# An antibody Fv against archaeal Gar1

The Fv covers a face of Gar1, an archaeal H/ACA RNA-protein complex protein, made of short strands, their connecting loops and the start of a helix. The surface mixes hydrophobic side chains, exposed backbone and both kinds of charge.

Target: MQFLGNVQEVTVDGKLVVRATFTPKPRDRVWDNRKKLIGYIVRIFGPVDSPYVTVEPTGDTSLLSVAGRQVYIDGVDDHGKTKGRGRGDNPLPGMQQRTSSQGL

Starting design: VH: EVQLVESGGGLVQPGKSLKLSCEASGFIVRERKLHWVRQAPGRGLESVAYINGILNRIKYADAVKGRFTVSRDNAKNLLFLQMNILKSEDTAMYYCARLGNDSAYWGQGTMVTVSS VL: DIQMTQSPSSLPASLGDRVTINCQASQDTSAPFNWYQQKPGKAPKLLIYYDDELEDGVPSRFSGSGSGRDSSFTISSLESEDIGSYYCQQYHGNMVTFGPGTKLEIK

Predicted structure:
């Protein structure tokens, strides 16, 4: 798992804002330090080196307690196969791709 | 254990009002996004309303705007749907739900029938 | 607003058949797809979440996929207990959106 950043705040629409240490991809799963699923990446904006990202939290993520939490992105090797079937488990490439479809 | 229990449904005449209740247990209503979803007999699922816990952000489907109001009682862990100016097309099973991309919790539903 | 379609709307099938139900959203929002089964008189039951993840206790004959605006749901070998209605769903952070449903029946 690669450290993404800390949750800075919860928006009025119930999304999480993270100042990211690298550029993730839309739909990347976001985890806490105990490998609990927190949500998925929605939007990416700002500098390439340190973008802001919005995360759609899971239904099980408490909106009261999530601010300040450290969050992580899983390894690249099983990105399309999150169940760990068949692919190697090599981590993400160095520099991240830009934002793709910036859906909400 | 997460549970949602709806109540307050029944038979009403057009133009009248009903208030539905949803009692939540196993979680705090203020900390979660909650939904009202309805299903007319023989029809599909339709989102009615949404509430964001902390920020009290509420959204309504176009078909119910101005007639329905969501509220909650955080101390009693209750969610409400006040339904005013009821129409025959509001006849449905009404579900209280906690929905996400990785989980779903539904109540049993409460039936609302709007008929003369 | 996001609208969703499902095909087919009604699906008669025989036991042991491989059945596939398709869902399409009106826009690509990067949101993953969920799939629900509903029995008459019951609340919907989550089967598939995040496009292709099985909910705990769901048999492995069920599977899903999602890409862009499209999702598919497959039962590899139909069993009699699989009769019911199936709905795709997306969650966009405020309102949820459901497909119109597919009624699965035994021939």
């Amino acid at each position: 798992m690669q450290f993404l950043g800390n949750v800075q705040e919860v928006t009025v629409d119930g999304k999480l804002v993270v100042r990211a240490t690298f550029t993730p991809k839309p739909r990347d799963r976001v985890w806490d330090n105990r490998k609990k699923l927190i949500g998925y990446i929605v939007r990416i904006f700002g500098p390439v080196d340190s973008p802001y990202v919005t995360v759609e939290p899971t239904g099980d993520t408490s909106l009261l307690s999530v601010a300040g939490r450290q969050v992580y992105i899983d390894g690249v090797d099983d990105h399309g196969k999150t169940k760990g079937r068949g692919r190697g488990d090599n981590p993400l490439p160095g520099m991240q791709q830009r934002t793709s479809s910036q859906g909400l | 254990e997460v549970q949602l229990v709806e109540s307050g449904g029944g038979l009403v005449q057009p133009g009248k009002s009903l208030k539905l209740s949803c009692e939540a247990s196993g979680f705090i209503v203020r900390e979660r996004k909650l939904h009202w979803v309805r299903q007319a007999p023989g029809r599909g699922l339709e989102s009615v309303a949404y509430i964001n816990g902390i920020l009290n952000r509420i959204k309504y489907a176009d078909a119910v705007k101005g007639r329905f109001t969501v509220s909650r009682d955080n101390a009693k862990n209750l969610l409400f749907l006040q339904m005013n100016i009821l129409k025959s097309e509001d006849t449905a099973m009404y579900y209280c739900a906690r929905l996400g991309n990785d989980s779903a919790y539904w109540g049993q539903g409460t039936m609302v029938t709007v008929s003369s | 607003d996001i609208q969703m379609t499902q095909s087919p709307s009604s699906l008669p099938a025989s036991l042991g058949d491989r059945v596939t139900i398709n869902c399409q959203a009106s826009q690509d929002t990067s949101a993953p797809f969920n799939w629900y089964q509903q029995k008459p008189g019951k609340a919907p039951k989550l089967l598939i979440y995040y496009d292709d993840e099985l909910e705990d206790g769901v048999p492995s004959r069920f599977s899903g996929s999602g890409s862009g605006r499209d999702s598919s749901f497959t039962i590899s070998s139909l069993e009699s207990e699989d009769i019911g209605s199936y709905y795709c769903q997306q969650y966009h952070g405020n309102m949820v959106t459901f497909g119109p449903g597919t009624k699965l029946e035994i021939k």

All structures and outcomes here are computed predictions, with nothing measured. Numbering is sequential along each chain. Binder residues are marked VH or VL, and unmarked residues belong to Gar1. Each mutant is compared with the template, the best design so far.

## VH Arg32Tyr, Gly100Asp and Ser103Pro

VH Arg32 hydrogen-bonds to the backbone of Asp60 and Thr61 and rests against Asp60 and Ser62. VH Gly100 grazes Gly59, and VH Ser103 grazes Gly59 and Asp60.

Introducing these mutations is predicted to lower binding, and no reliable pose emerges. An acid near Asp60 or a proline stiffening CDR-H3 could be responsible, but the effects cannot be separated.

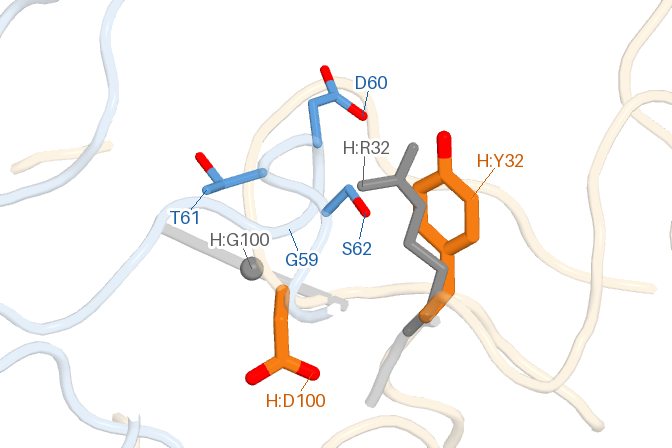
VH Arg32Tyr and Gly100Asp beside Gly59 to Ser62, with old side chains gray, new ones orange and target residues blue. Throughout, dashed lines are the polar contacts of just the one model drawn; some don't hold up in repeat predictions, and the text doesn't count them.

## VH Glu31Thr and Asp102Thr, VL Tyr50Trp

VH Glu31 hydrogen-bonds to Ser62, pairs backbones with Leu63 and touches Leu64. VH Asp102 lies against Thr58 and bonds to the Gly59 backbone, close to the like-charged Asp60. VL Tyr50 leans on Tyr40.

Under these mutations, modelled binding is worse and the pose is uncertain. Any relief of repulsion from Asp60 is apparently outweighed, perhaps by lost hydrogen bonds or the larger ring.

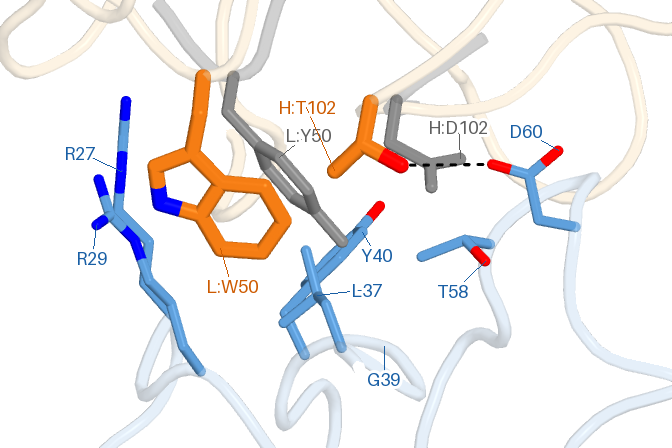
VL Tyr50Trp and VH Asp102Thr with Arg27, Tyr40, Thr58 and Asp60.

## VH Ile54Leu, Leu55Thr and Asn56Gly

In CDR-H2, VH Ile54 touches Leu64 and VH Leu55 touches Val12, while VH Asn56 has no stable contact.

The combination appears to improve predicted binding greatly, and becomes the template. VH Leu54 now reaches Val10 and Leu63 as well as Leu64. VH Thr55 stays against Val12 and adds a hydrogen bond to its backbone, and VL Tyr91 gains contact with Glu56. Leucine, branching farther from the backbone, probably fills the hydrophobic patch better, and VH Gly56 may ease the turn without touching Gar1. The credit belongs to the set.

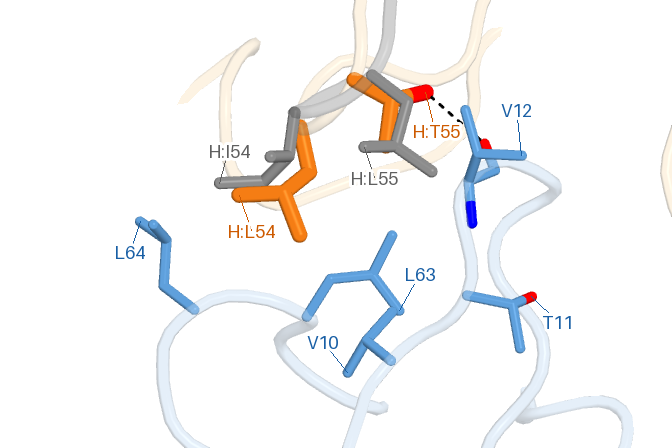
VH Ile54Leu and Leu55Thr with Val10, Val12, Leu63 and Leu64.

## VH Thr55Gly, VL Tyr91Phe and Gly93Asp

VH Thr55 holds Val12. VL Tyr91 makes a backbone hydrogen bond with Tyr40 and lies against Glu56, while VL Gly93 brushes Asp13, Lys15 and Glu56.

The predicted outcome is a large loss of affinity, with no dependable pose. Two hydroxyls disappear and a carboxylate arrives near two target acids, any of which might contribute.

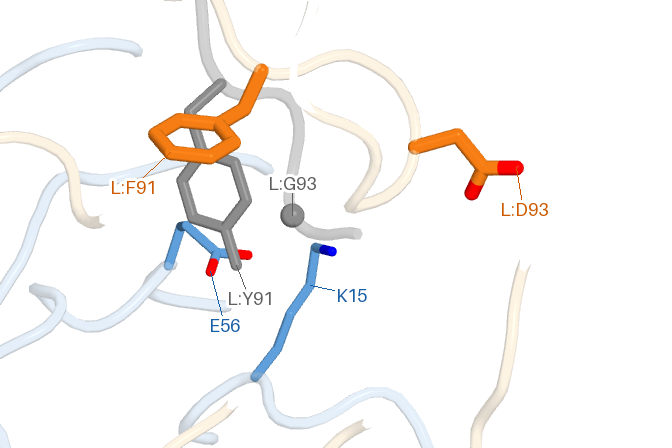
VL Gly93Asp and Tyr91Phe near Lys15 and Glu56.

## VH Gly100Glu, VL Pro32Arg and Asp51Gly

VH Gly100 skims Gly59, VL Pro32 rests on Tyr40, and VL Asp51 forms a salt bridge with Arg27.

When these mutations enter the template, computed binding is much weakened and the pose is unresolved. Charge is a plausible cause: Arg27 loses its partner and gains a positive neighbor, while another acid is placed near Asp60.

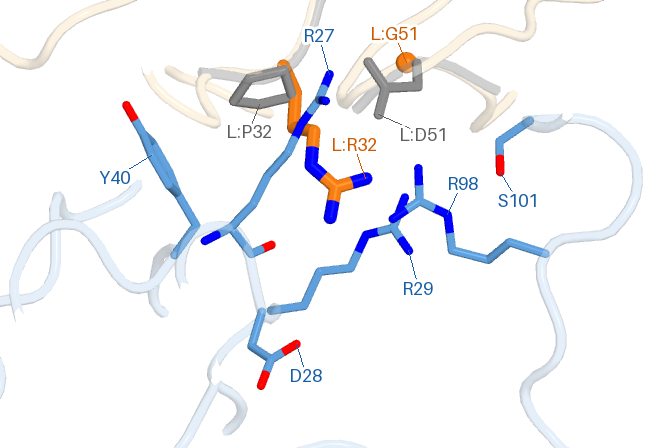
VL Pro32Arg and Asp51Gly with Arg27, Asp28, Arg29 and Tyr40.

## VH Glu31Val and Asp102Glu

VH Glu31 engages Ser62 to Leu64, and VH Asp102 contacts Thr58 and the Gly59 backbone.

Introducing the pair is expected to lower binding sharply, and the Fv finds no convincing placement. Valine cannot make the side-chain hydrogen bond to Ser62, and the longer glutamate may overshoot Gly59 while still repelling Asp60.

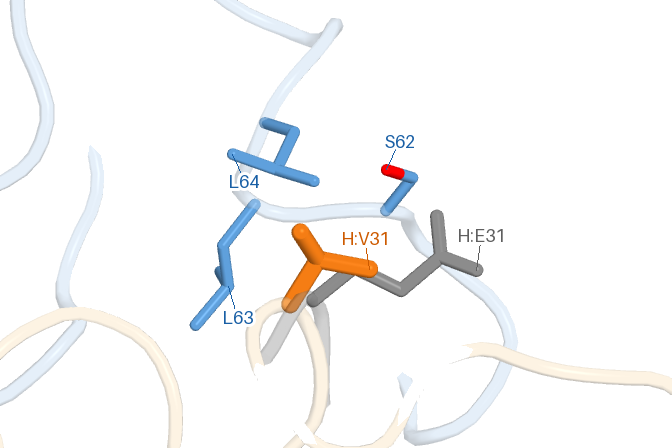
VH Glu31Val beside Ser62, Leu63 and Leu64.

## VH Arg32Tyr

This mutation now comes alone. The arginine bonds to the backbone of Asp60 and Thr61 and lies on Asp60 and Ser62.

Under VH Arg32Tyr, predicted binding is better, and the mutant becomes the template. The tyrosine lies across Asp60, Thr61 and Ser62, suggesting that this loop suits a broad ring better than a flexible cation. The earlier loss with this mutation probably came from its companions, although the template also differed.

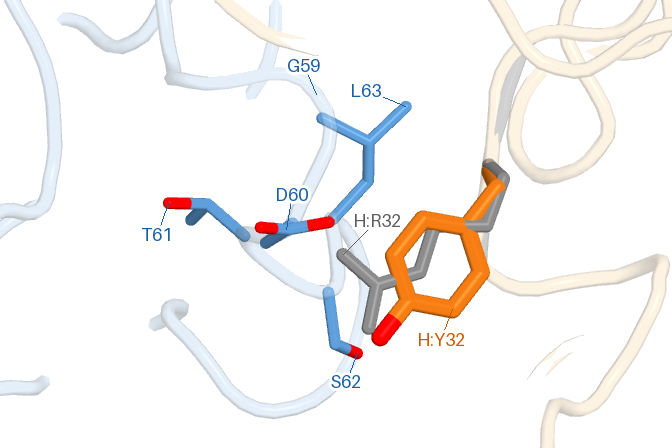
VH Arg32Tyr with Gly59 to Leu63.

## VH Glu31His and Asn52Trp, VL His92Trp

VH Glu31 engages Ser62 to Leu64, VH Asn52 hydrogen-bonds to the Val12 backbone, and VL His92 just reaches Lys15.

These mutations appear to impair modelled binding severely. The Fv adopts a different pose, in which VH His31 keeps only Leu64, VH Trp52 meets Pro57 and Leu63, and VL Trp92 has no lasting contact. The added bulk seems a poor exchange for the lost hydrogen bonds.

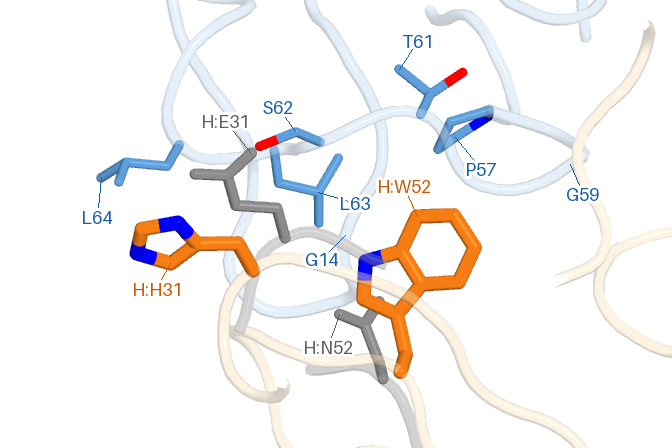
VH Glu31His and Asn52Trp with Pro57, Ser62, Leu63 and Leu64.

## VH Tyr32Ser and Thr55Trp, VL Glu55Asp

VH Tyr32 covers Asp60 to Ser62, VH Thr55 bonds to the Val12 backbone, and VL Glu55 makes no regular contact.

The prediction is a steep loss of affinity, without a settled pose. Serine may be too small to cover the loop, and tryptophan may crowd Val12.

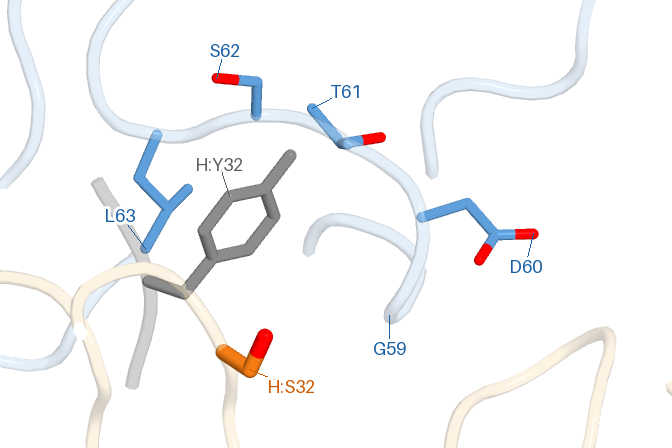
VH Tyr32Ser with Gly59 to Leu63.

## VH Leu54Met and Arg57Leu, VL Gly93Leu

VH Leu54 sits against Val10, Leu63 and Leu64. VH Arg57 touches Val12 and forms a salt bridge with Asp13. VL Gly93 lightly meets Asp13, Lys15 and Glu56.

With these mutations in the template, predicted binding is greatly weakened and no pose is trustworthy. The mutant gives up a salt bridge, reshapes a hydrophobic contact and puts leucine among charges, so the cause is ambiguous.

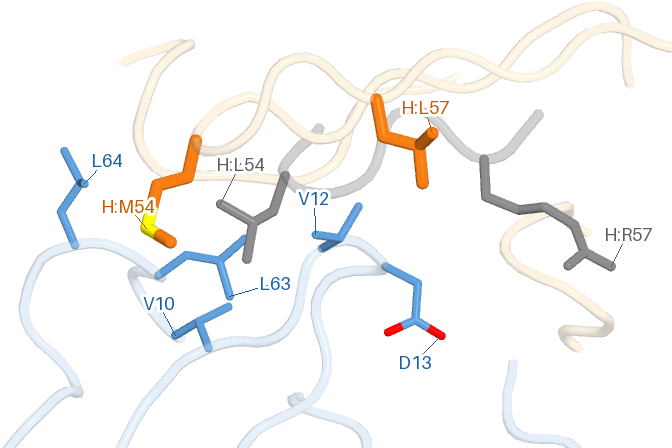
VH Leu54Met and Arg57Leu with Val10, Val12, Asp13, Leu63 and Leu64.

## VL Pro32Leu

In the current template, VL Pro32 makes only a glancing contact with Arg27.

Introducing leucine is predicted to lower binding substantially. It presses on Arg27 and Tyr40, and the pose shifts. VH Tyr32 gains Gly59 and VL Tyr50 gains Arg29, but VH Glu31 loses packing on Ser62, VH Lys33 loses Asp13 and Leu63, and VH Asp102 nears Asp60. Proline's compactness or rigidity probably helps seat the whole Fv, so extra local contact comes at a cost elsewhere.

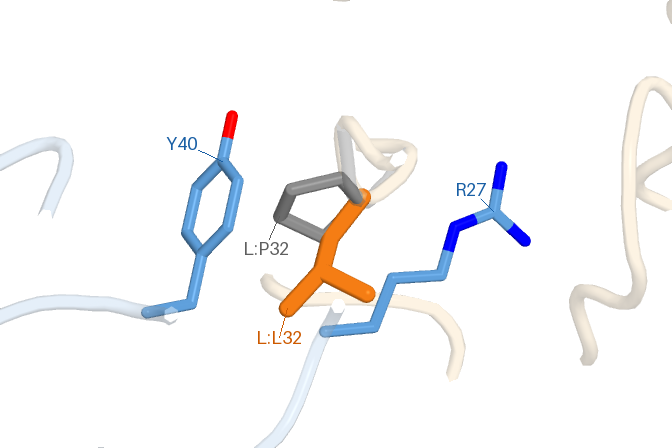
VL Pro32Leu with Arg27 and Tyr40.

## VH Arg98Gly and Tyr105His

VH Arg98 forms a salt bridge with Asp60 and bonds to the Gly59 backbone. VH Tyr105 also hydrogen-bonds to Asp60.

Under this pair, computed binding is far worse and the placement is unclear. Both partners of Asp60 change at once, which likely leaves its charge poorly compensated.

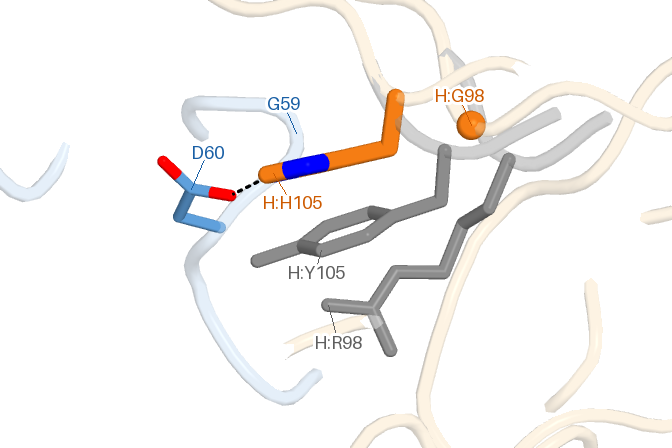
VH Tyr105His and Arg98Gly beside Gly59 and Asp60.

## VH Tyr32Asp, VL Gly93Leu

VH Tyr32 spans Asp60 to Ser62, and VL Gly93 lies at the edge of Asp13, Lys15 and Glu56.

The pair appears to impair predicted binding heavily, leaving no credible pose. Aspartate replaces the ring with a like charge beside Asp60. VL Gly93Leu is also suspect, having now appeared in two losing mutants, though never alone.

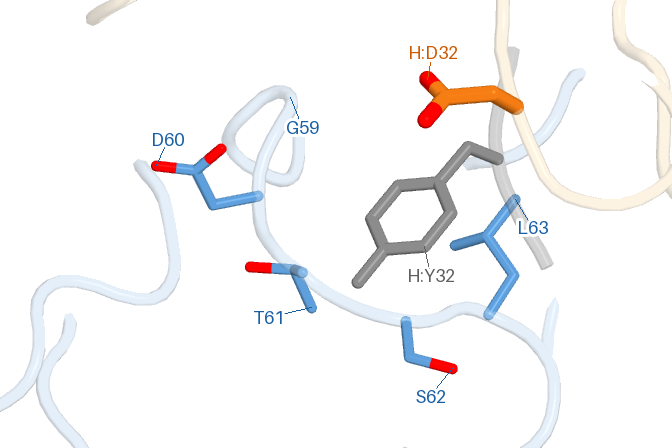
VH Tyr32Asp with Gly59 to Leu63.

## VH Leu54Val, VL Tyr50Thr and Glu55Asp

VH Leu54 contacts Val10, Leu63 and Leu64, and VL Tyr50 rests on Arg27 and Tyr40. VL Glu55 has no steady partner.

A major loss of affinity is predicted. The shorter VH Val54 misses Val10, VL Thr50 trades its packing for hydrogen bonds to Arg29, and VL Asp55 remains unengaged. The pose shifts, costing contacts with Asp13, Thr61 and Ser62. The smaller side chains probably leave both patches underfilled.

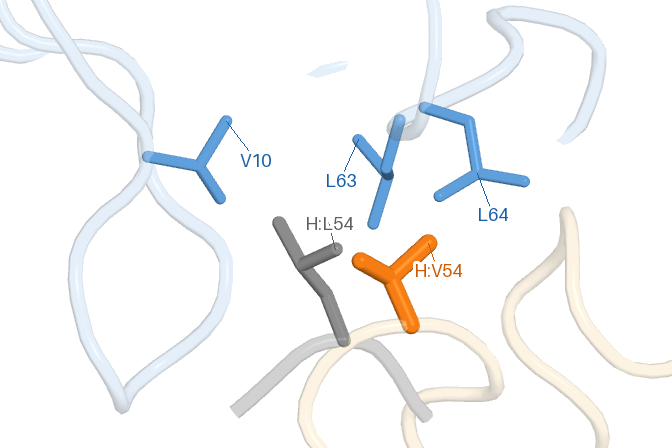
VH Leu54Val with Val10, Leu63 and Leu64.

## VH Leu54Phe, VL Tyr49Phe and Tyr50Gly

VH Leu54 fills the hydrophobic patch, framework VL Tyr49 hydrogen-bonds to the Gly84 backbone, and VL Tyr50 covers Arg27 and Tyr40.

Once these mutations are introduced, modelled binding is much weaker and the pose is indeterminate. VL loses a hydroxyl and a whole ring, so the result need not reflect a poor fit of VH Phe54.

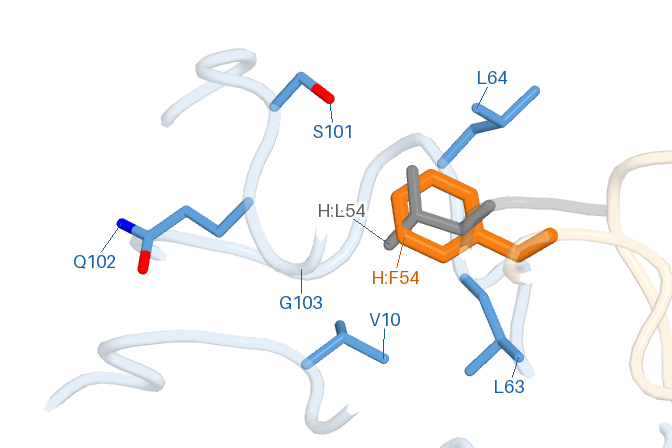
VH Leu54Phe with Val10, Leu63 and Leu64.

## VH Arg57Phe and Gly100Ser

VH Arg57 lies against Val12 and Asp13, forming a salt bridge with the latter. VH Gly100 scarcely reaches Gly59.

Introducing the pair is predicted to raise binding, and it becomes the template. VH Phe57 rests on Val12, and VH Ser100 hydrogen-bonds to the Gly59 backbone. VH Tyr50 and VH Asn52 gain bonds to the backbone of Val12 and Thr11 respectively, while VH Thr55 leaves Val12 and VH Lys33 leaves Leu63. The salt bridge is dispensable in this combination. A small neutral donor plausibly suits the Asp60 loop better than the acids tried at VH position 100, but neither mutation is tested alone.

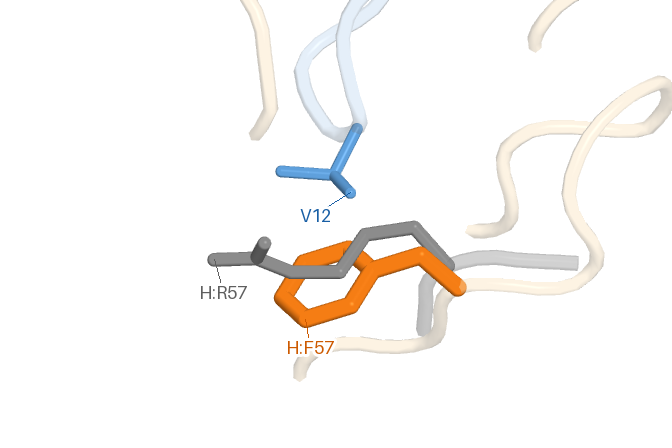
VH Arg57Phe beside Val12.

## The resulting design

The best design carries VH Arg32Tyr, Ile54Leu, Leu55Thr, Asn56Gly, Arg57Phe and Gly100Ser, with VL unchanged. It is predicted to bind far better than the start, with a confidently modelled interface.

Final design: VH: EVQLVESGGGLVQPGKSLKLSCEASGFIVREYKLHWVRQAPGRGLESVAYINGLTGFIKYADAVKGRFTVSRDNAKNLLFLQMNILKSEDTAMYYCARLSNDSAYWGQGTMVTVSS VL: DIQMTQSPSSLPASLGDRVTINCQASQDTSAPFNWYQQKPGKAPKLLIYYDDELEDGVPSRFSGSGSGRDSSFTISSLESEDIGSYYCQQYHGNMVTFGPGTKLEIK

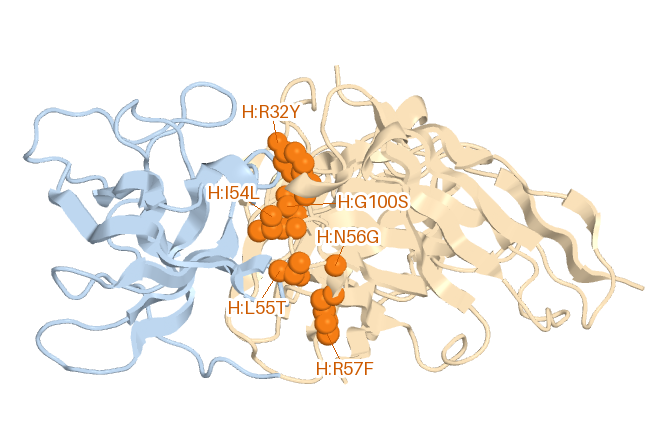
The final complex, with Gar1 pale blue, the Fv pale orange and mutated side chains as orange spheres.

## What Gar1 wants from a binder

The predictions favor hydrophobic packing surrounded by hydrogen bonds to exposed backbone. Val10, Leu63 and Leu64 suit a leucine at VH position 54. Val12 accepts the ring of VH Phe57, with VH Tyr50 and VH Asn52 bonding to the backbone there.

Along Thr58 to Ser62, they favor the flat ring of VH Tyr32, the small hydroxyl of VH Ser100, and VH Arg98 and VH Tyr105 as partners for Asp60. VH Glu31 and VH Asp102 supply further hydrogen bonds, and VH Lys33 pairs with Glu56. On the other side, Arg27 and Arg29 pair with the acids VL Asp51 and VL Glu53, while VL Tyr50 provides a ring against Arg27 and Tyr40.

The predictions argue against new acids near Asp60, shrinking the side chains that cover these patches, and enlarging VL Pro32 or VL Gly93. Of these warnings, only the one about VL Pro32 rests on an isolated mutation, and the others are inferred from combinations.